# Mutations in a nanobody against a PylC N-terminal domain-containing protein

Target, a PylC N-terminal domain-containing protein from Sphingobacteriaceae: MPYTLITAATGARAHQLKQAFGDDVLLGDYRELPAFMISSGKMVQLPNPASVSYAHQMLTFCLDNDVAAVFPLEDTEAALLSEAIQLFNEFNITLHLPDDL

Starting nanobody, numbered sequentially along the chain: DVQLVESGGGLVQAGGSLRLSCAASGFTVSNNYMYWGRQAPGKGREWVSGINFGSDRKAYASSVKGRFTISRDNAKNTLYLQMNNLKPEDTALYYCAKLDWGRSSVDVYWGQGTQVTVSS

Structure prediction before any mutation:
Amino acid sequence: MPYTLITAATGARAHQLKQAFGDDVLLGDYRELPAFMISSGKMVQLPNPASVSYAHQMLTFCLDNDVAAVFPLEDTEAALLSEAIQLFNEFNITLHLPDDL
Amino acid sequence: DVQLVESGGGLVQAGGSLRLSCAASGFTVSNNYMYWGRQAPGKGREWVSGINFGSDRKAYASSVKGRFTISRDNAKNTLYLQMNNLKPEDTALYYCAKLDWGRSSVDVYWGQGTQVTVSS
């Protein structure tokens, strides 16, 4: 069953977005996450947008974790992934960019 | 203006079926994540089913999986929820919703809803 990935998992917006979805949500963040949240499987560690290969790392993460949709909530994530939207679409992964990017 | 108008609710006996419609205006249903939620009197809101854009991926709450089907008609800009084998616990105000989110906020637009009442 494919997941919806919502980034910036420690912020309020991620939890507001989660309410629009069922149990097939992955919450993740590129920033440091509490070790308990990772070990319990409640959150996932994401690639860092500062990486020169960030879009590829995110694509690989999505393919490895059965992710078919991404909500990149951080401005830097959204901007960088917007340049790769066709690449993600070729792998049937929908990038949900913010309406005011 | 974004508008969502739900219809198709009513009183139905357990085991029956209803088809809900959500007529949308002010935006294109096929370009947005759309979902159905429901709220029983005195209870919290429950997510029921959602449909992605692009891939037409559909998802269902475990309580309705196998009984309800979400769909959309892009030409009519309308979202649907086919509800089969209805149970008394499905009694609720059903609303469709458009998720709208930006860099600083998450907003949900939803209509006034349509009442579904399932008698035993």
């Amino acid at each position: 069953m494919p997941y919806t990935l919502i980034t910036a998992a420690t912020g309020a917006r991620a939890h507001q977005l989660k309410q629009a979805f069922g149990d097939d949500v992955l919450l993740g963040d590129y920033r440091e996450l509490p070790a308990f949240m990772i070990s319990s499987g409640k959150m996932v560690q994401l690639p860092n947008p500062a990486s020169v290969s960030y879009a590829h790392q995110m694509l690989t993460f999505c393919l490895d974790n059965d992710v078919a949709a991404v909500f990149p909530l951080e401005d830097t994530e959204a901007a960088l992934l917007s340049e790769a939207i066709q690449l993600f679409n070729e792998f049937n992964i929908t990038l949900h960019l913010p309406d005011d990017l | 203006d974004v508008q969502l108008v739900e219809s198709g609710g009513g009183l139905v006996q357990a085991g029956g079926s209803l088809r809900l419609s959500c007529a949308a205006s002010g935006f294109t249903v096929s370009n947005n994540y759309m979902y159905w939620g429901r709220q029983a009197p005195g209870k919290g809101r429950e997510w029921v089913s959602g449909i992605n854009f692009g891939s037409d991926r559909k998802a269902y709450a475990s309580s309705v999986k196998g009984r309800f089907t979400i769909s959309r008609d892009n030409a009519k800009n309308t979202l649907y929820l086919q509800m089969n084998n209805l149970k008394p616990e499905d009694t609720a105000l059903y609303y469709c919703a458009k998720l709208d989110w930006g860099r600083s906020s998450v907003d949900v637009y939803w209509g006034q809803g349509t009442q579904v009442t399932v008698s035993s």

All structures and binding outcomes below were computed, and none was measured experimentally.

## Tyr33Asn

The Tyr33Asn mutant ranked far lower than the starting design. In the binder's CDR1 loop, Tyr33 had hydrogen-bonded to the backbone of target Ala20 and rested against Ala20 and Phe21. The mutant could not be placed confidently on the target, perhaps because asparagine was too short to do either job.

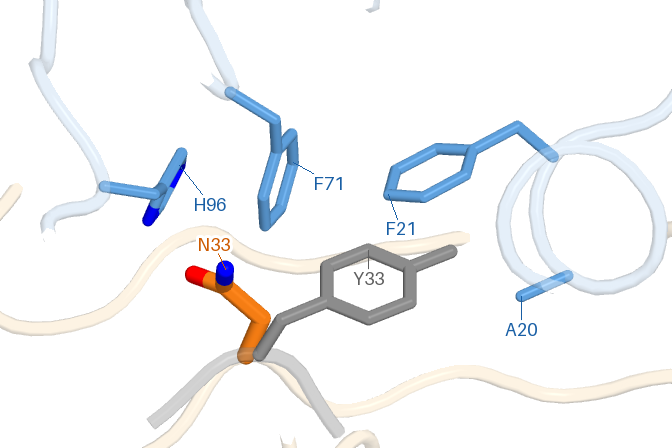
Tyr33Asn, with the old side chain in gray, the new one in orange and target Ala20, Phe21, Phe71 and His96 in blue. These views use one predicted model apiece and draw its polar contacts as dashes; only those that persist from model to model count as bonds in the text.

## Arg57His

Predicted affinity increased with Arg57His in CDR2, and this mutant became the best design so far. Arginine had lain against target Pro2 and Ala68, whereas histidine touched only Pro2 in this model. A compact ring may have suited that nonpolar patch better than a long, charged chain, although the contacts alone did not explain the gain.

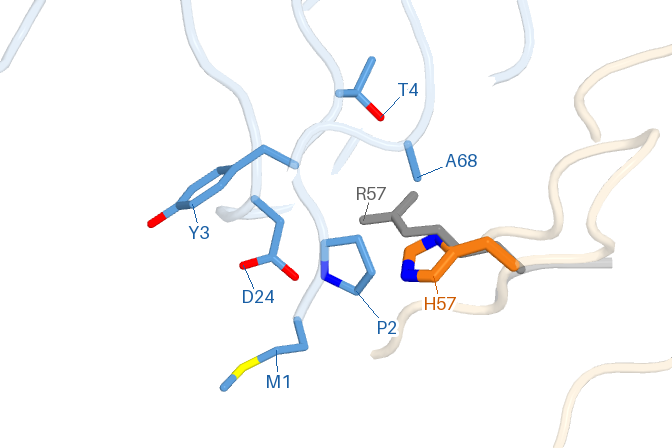
Arg57His amid target residues including Pro2, Asp24 and Ala68.

## Tyr33Phe

Tyr33Phe made predicted binding much weaker than in the Arg57His design, and no reliable pose emerged. Phenylalanine retained the aromatic ring but lacked the hydroxyl, which suggested that the hydrogen bond to the backbone of target Ala20 was an important part of tyrosine's contribution.

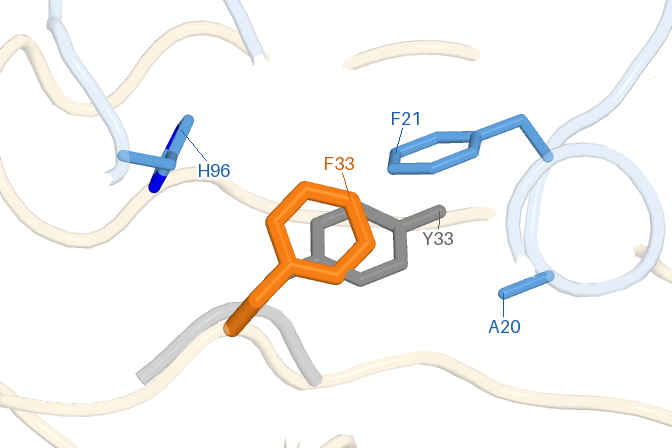
Tyr33Phe beside target Ala20, Phe21 and His96.

## His57Glu

The His57Glu mutant underperformed the best design so far by a wide margin in silico. Histidine had leaned on target Pro2, but with glutamate the binder's placement became uncertain. A carboxylate, which is costly to remove from water, was probably a poor partner for the proline ring.

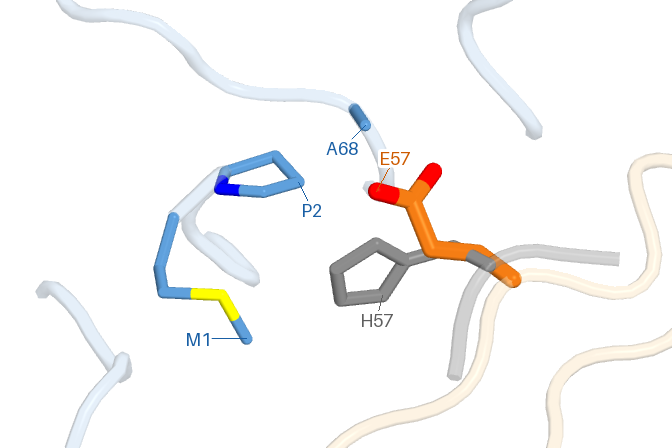
His57Glu near target Met1, Pro2 and Ala68.

## Leu99Thr

Predicted affinity decreased sharply with Leu99Thr. In CDR3, the binder's Leu99 had nestled among target Leu17, Ala20, Phe21 and Phe71. The mutant gave no trustworthy complex, plausibly because the smaller, more polar threonine could not fill this hydrophobic site.

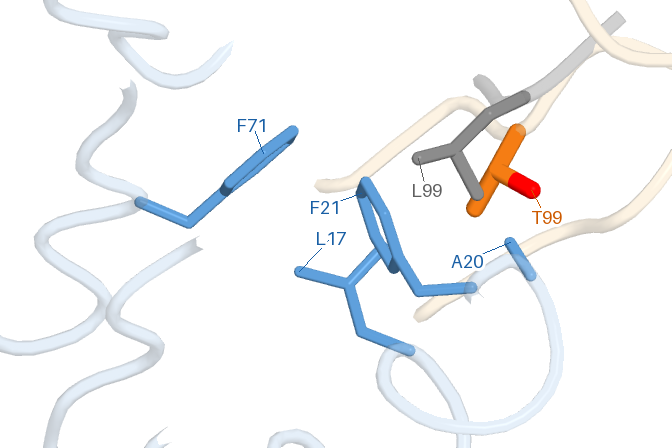
Leu99Thr among target Leu17, Ala20, Phe21 and Phe71.

## Asn31Asp

Asn31Asp in CDR1 ranked lower than the best design so far. Neither residue touched the target consistently, and elsewhere binder Ser55 gained a hydrogen bond to target Thr94. The contacts therefore did not account for the decline, though the added negative charge may have acted at a distance.

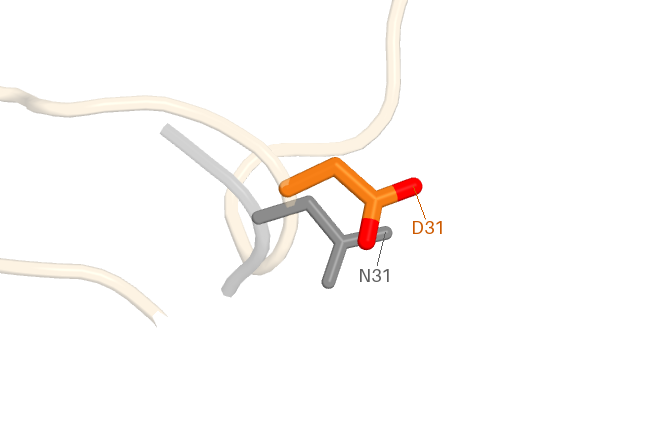
Asn31Asp, with no target residue close enough to be drawn.

## Tyr33Arg

With Tyr33Arg, predicted binding was far weaker, and the bound arrangement was left in doubt. Arginine offered length and hydrogen-bond donors, but its flexible, charged chain presumably could not reproduce the fit of a rigid ring and hydroxyl against target Ala20 and Phe21.

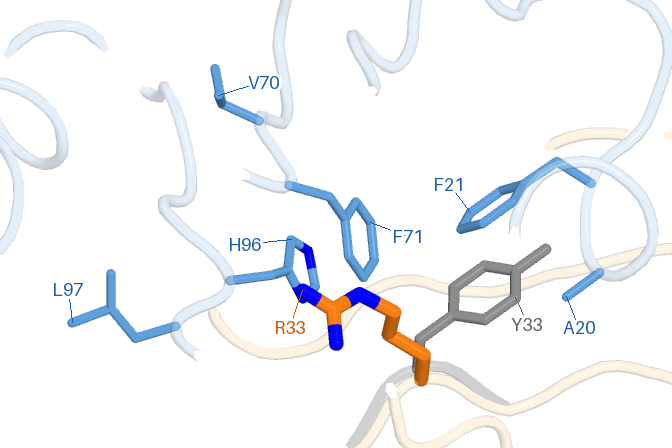
Tyr33Arg laid onto the earlier design's pose, with target residues including Ala20, Phe21, Phe71 and His96.

## Val106Thr

The Val106Thr mutant ranked far below the best design so far. In CDR3, valine had sat against the target's helical residues Arg13, Gln16 and Leu17. Threonine had nearly the same shape, with a hydroxyl replacing a methyl group, yet yielded no dependable pose. That pointed to polarity as the likely problem.

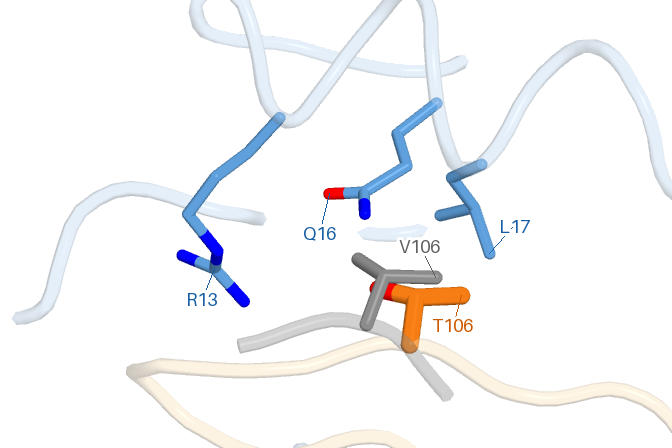
Val106Thr next to target Arg13, Gln16 and Leu17.

## Asp100Ser

Asp100Ser outperformed the best design so far in silico and was carried forward alongside Arg57His. The binder's Asp100, in CDR3, had held its negative charge close to that of target Asp99. Neutral serine formed a hydrogen bond with that same residue, so the gain probably came from exchanging a repulsion for an attraction.

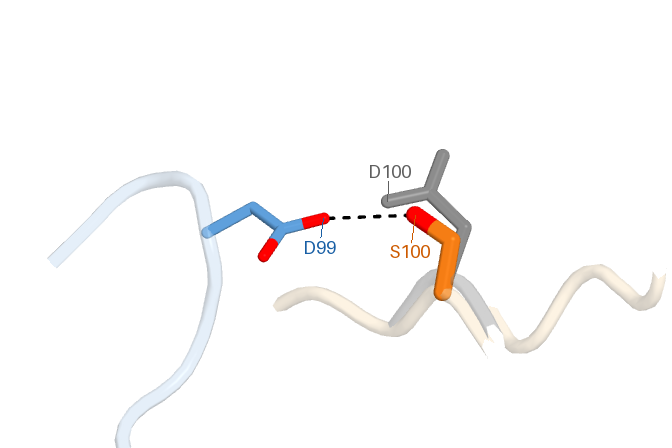
Binder mutation Asp100Ser beside target Asp99.

## Trp101Ala

Trp101Ala caused a large decrease in predicted affinity relative to the Arg57His/Asp100Ser design. The CDR3 tryptophan had pressed against target Leu17, Phe71, Pro72, Leu73, His96, Leu97 and Pro98. Alanine lost all of this packing, and binder Val106 also lost contact with target Gln16. Backbone hydrogen bonding to target Asp99 persisted, but apparently could not compensate for the missing indole ring.

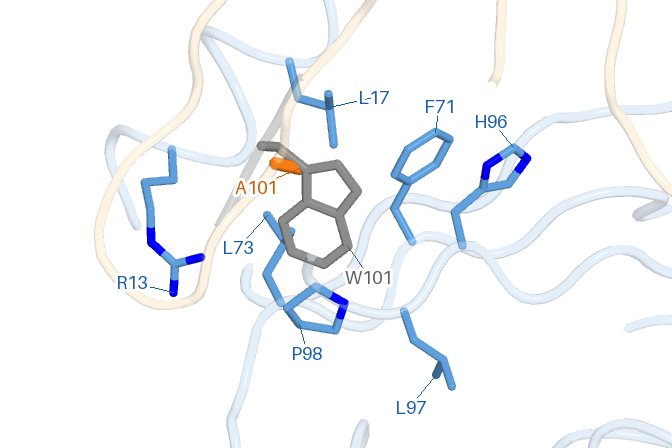
Trp101Ala with target residues including Leu17, Phe71, Leu73, His96, Leu97 and Pro98.

## Leu99Phe

Leu99Phe ranked much lower than the best design so far, and the modelled complex was unreliable. Phenylalanine was hydrophobic like leucine, but its broad, flat ring may not have fitted among target Leu17, Ala20, Phe21 and Phe71. Together with the threonine mutant, this suggested that size and shape mattered as well as hydrophobicity.

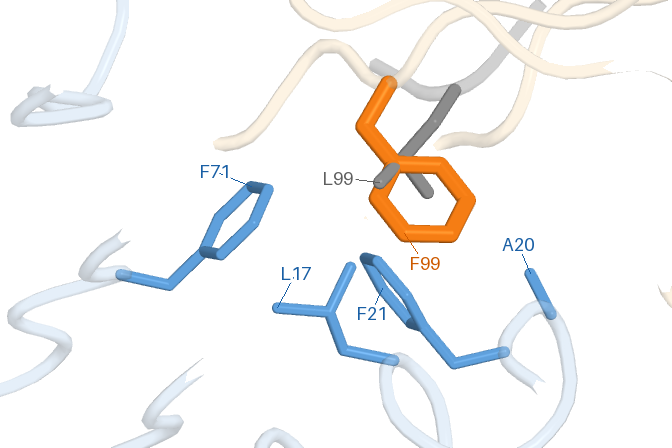
Leu99Phe among target Leu17, Ala20, Phe21 and Phe71.

## Tyr33Asp

The Tyr33Asp mutant underperformed heavily in silico and had no well-defined position on the target. Aspartate put a short, charged side chain where tyrosine had covered target Ala20 and Phe21. It probably lost both that packing and the ability to donate a hydrogen bond to the target backbone.

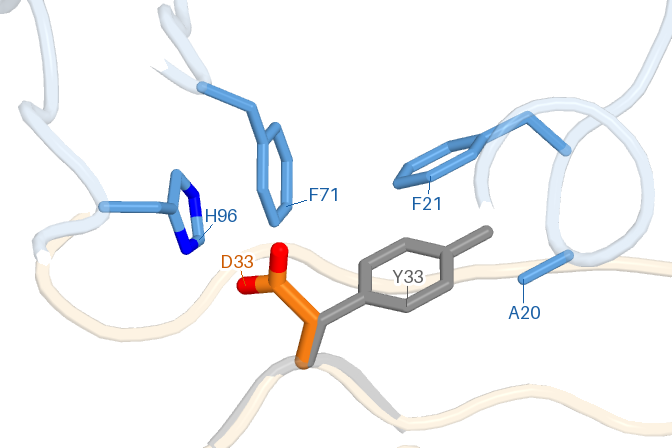
Tyr33Asp laid onto the earlier design's pose, near target Ala20, Phe21, Phe71 and His96.

## Ser55Glu

Predicted binding was weaker with Ser55Glu in CDR2. Both serine and glutamate rested against target Asn92, so the contacts offered no clear cause. One possibility was that negative charge was unwelcome on this part of the binder.

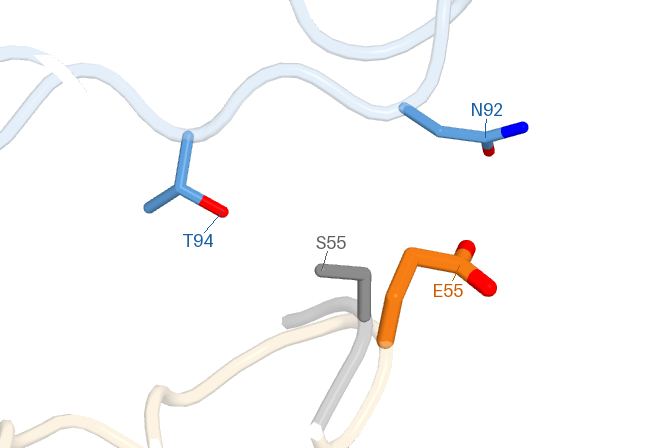
Ser55Glu beside target Asn92 and Thr94.

## Ser55Arg

Ser55Arg left predicted affinity essentially unchanged, and serine was retained. Arginine kept the contact with target Asn92 and added a hydrogen bond to it, whose benefit may have been offset by the cost of restraining a flexible chain. Tolerance of so large a residue suggested that glutamate's drawback had been its charge more than its size.

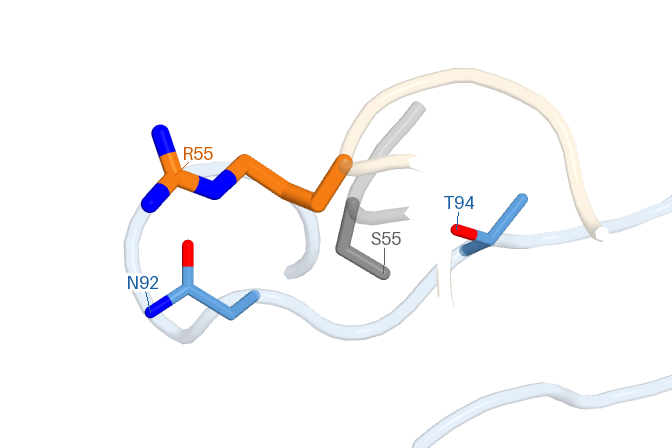
Ser55Arg beside target Asn92 and Thr94.

## Leu99Tyr

Predicted affinity decreased steeply with Leu99Tyr, and no convincing binding mode appeared. Tyrosine brought both a bulky ring and a polar hydroxyl to leucine's place among target Leu17, Ala20, Phe21 and Phe71. The result was again consistent with a snug site suited to a branched aliphatic chain.

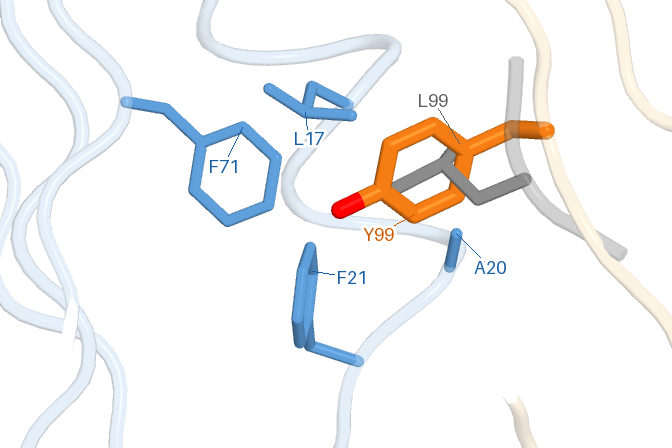
Leu99Tyr among target Leu17, Ala20, Phe21 and Phe71.

## Val106His

The Val106His mutant ranked lower than the best design so far. Histidine still touched target Gln16 and Leu17, but no longer Arg13. Binder Tyr33, Trp101 and Arg103 also lost packing against target Ala20, Leu17 and Asp75, respectively. The larger, more polar ring may have shifted how the whole binder sat.

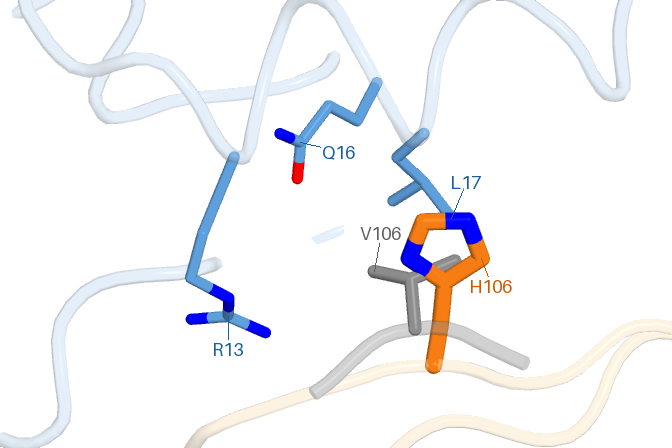
Val106His next to target Arg13, Gln16 and Leu17.

## Val106Lys

Val106Lys greatly weakened predicted binding and left the pose unresolved. Lysine would have brought a positive charge near target Arg13 while giving up valine's compact fit against Leu17. Like threonine and histidine, it seemed too polar for this position.

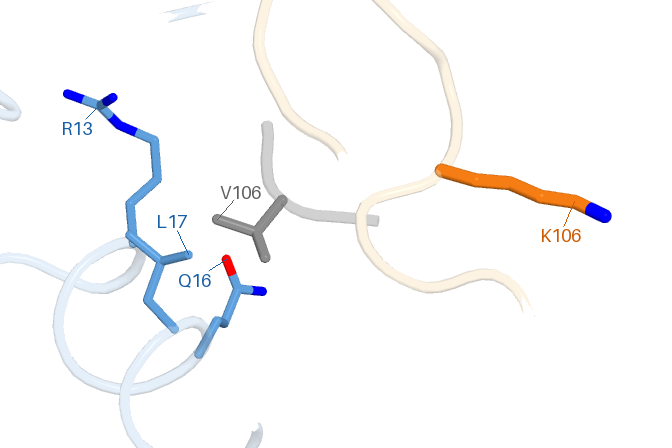
Val106Lys laid onto the earlier design's pose, with target Arg13, Gln16 and Leu17.

## Ser105Tyr

Ser105Tyr in CDR3 ranked higher than the best design so far and was kept. Serine had only grazed target Arg13, while tyrosine brushed target Arg13, Asp99 and Asp100. Its ring may have covered a little more of this charged surface, but such faint contacts did not firmly explain the gain.

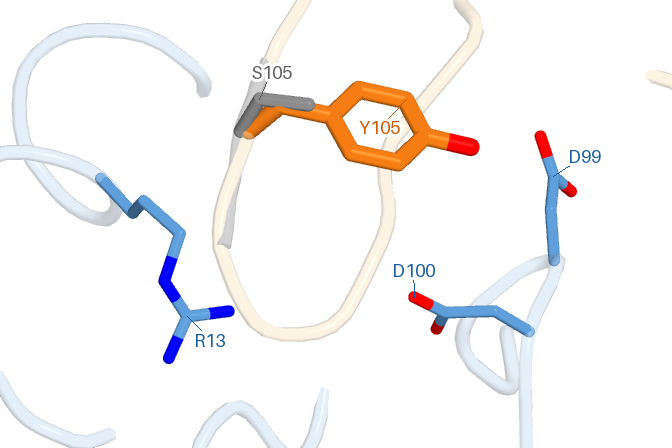
Ser105Tyr near target Arg13, Asp99 and Asp100.

## Arg57His/Asp100Ser/Ser105Tyr

The best design overall carried Arg57His/Asp100Ser/Ser105Tyr. It ranked far higher than the starting design, and its interface was predicted with moderate confidence.

Final sequence: DVQLVESGGGLVQAGGSLRLSCAASGFTVSNNYMYWGRQAPGKGREWVSGINFGSDHKAYASSVKGRFTISRDNAKNTLYLQMNNLKPEDTALYYCAKLSWGRSYVDVYWGQGTQVTVSS

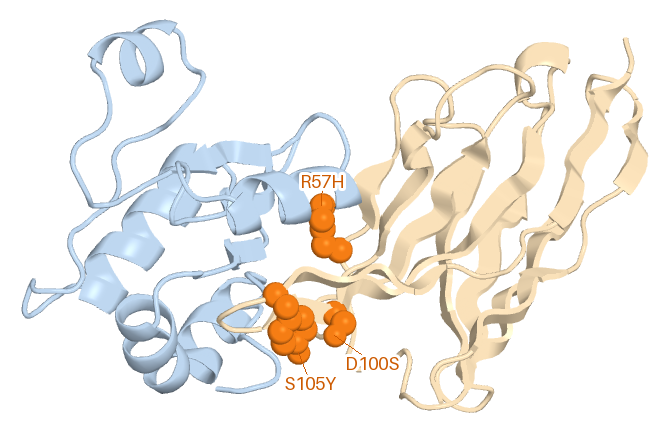
The whole final complex, with the target in pale blue, the binder in pale orange and the Arg57His/Asp100Ser/Ser105Tyr side chains as orange spheres.

## What the predictions favored

The predictions favored a closely fitted hydrophobic core around target Leu17, Ala20, Phe21 and Phe71. On the binder, this meant a large indole at Trp101, a branched aliphatic chain at Leu99, a small nonpolar residue at Val106, and both ring and hydroxyl at Tyr33. Every replacement tried at these positions ranked lower, even the conservative ones.

Around that core, the preferred binder residues were histidine at 57, against target Pro2 and Ala68 in the final model, a neutral hydrogen-bonding serine at 100, and tyrosine at 105. Position 55 accepted serine or arginine. The final model also had hydrogen bonds from binder Trp47 and Asn52 to target Ala20 and His96, respectively, and a salt bridge from binder Arg103 to target Asp75, although no mutant tested their importance.

The changes to avoid, according to the predictions, were shrinking Trp101, removing the hydroxyl of Tyr33, putting aromatic rings at 99 and adding polarity at 99 or 106. Acidic side chains were also disfavored at binder positions 31, 33, 55, 57 and 100, with the clearest structural reason at 100, next to target Asp99.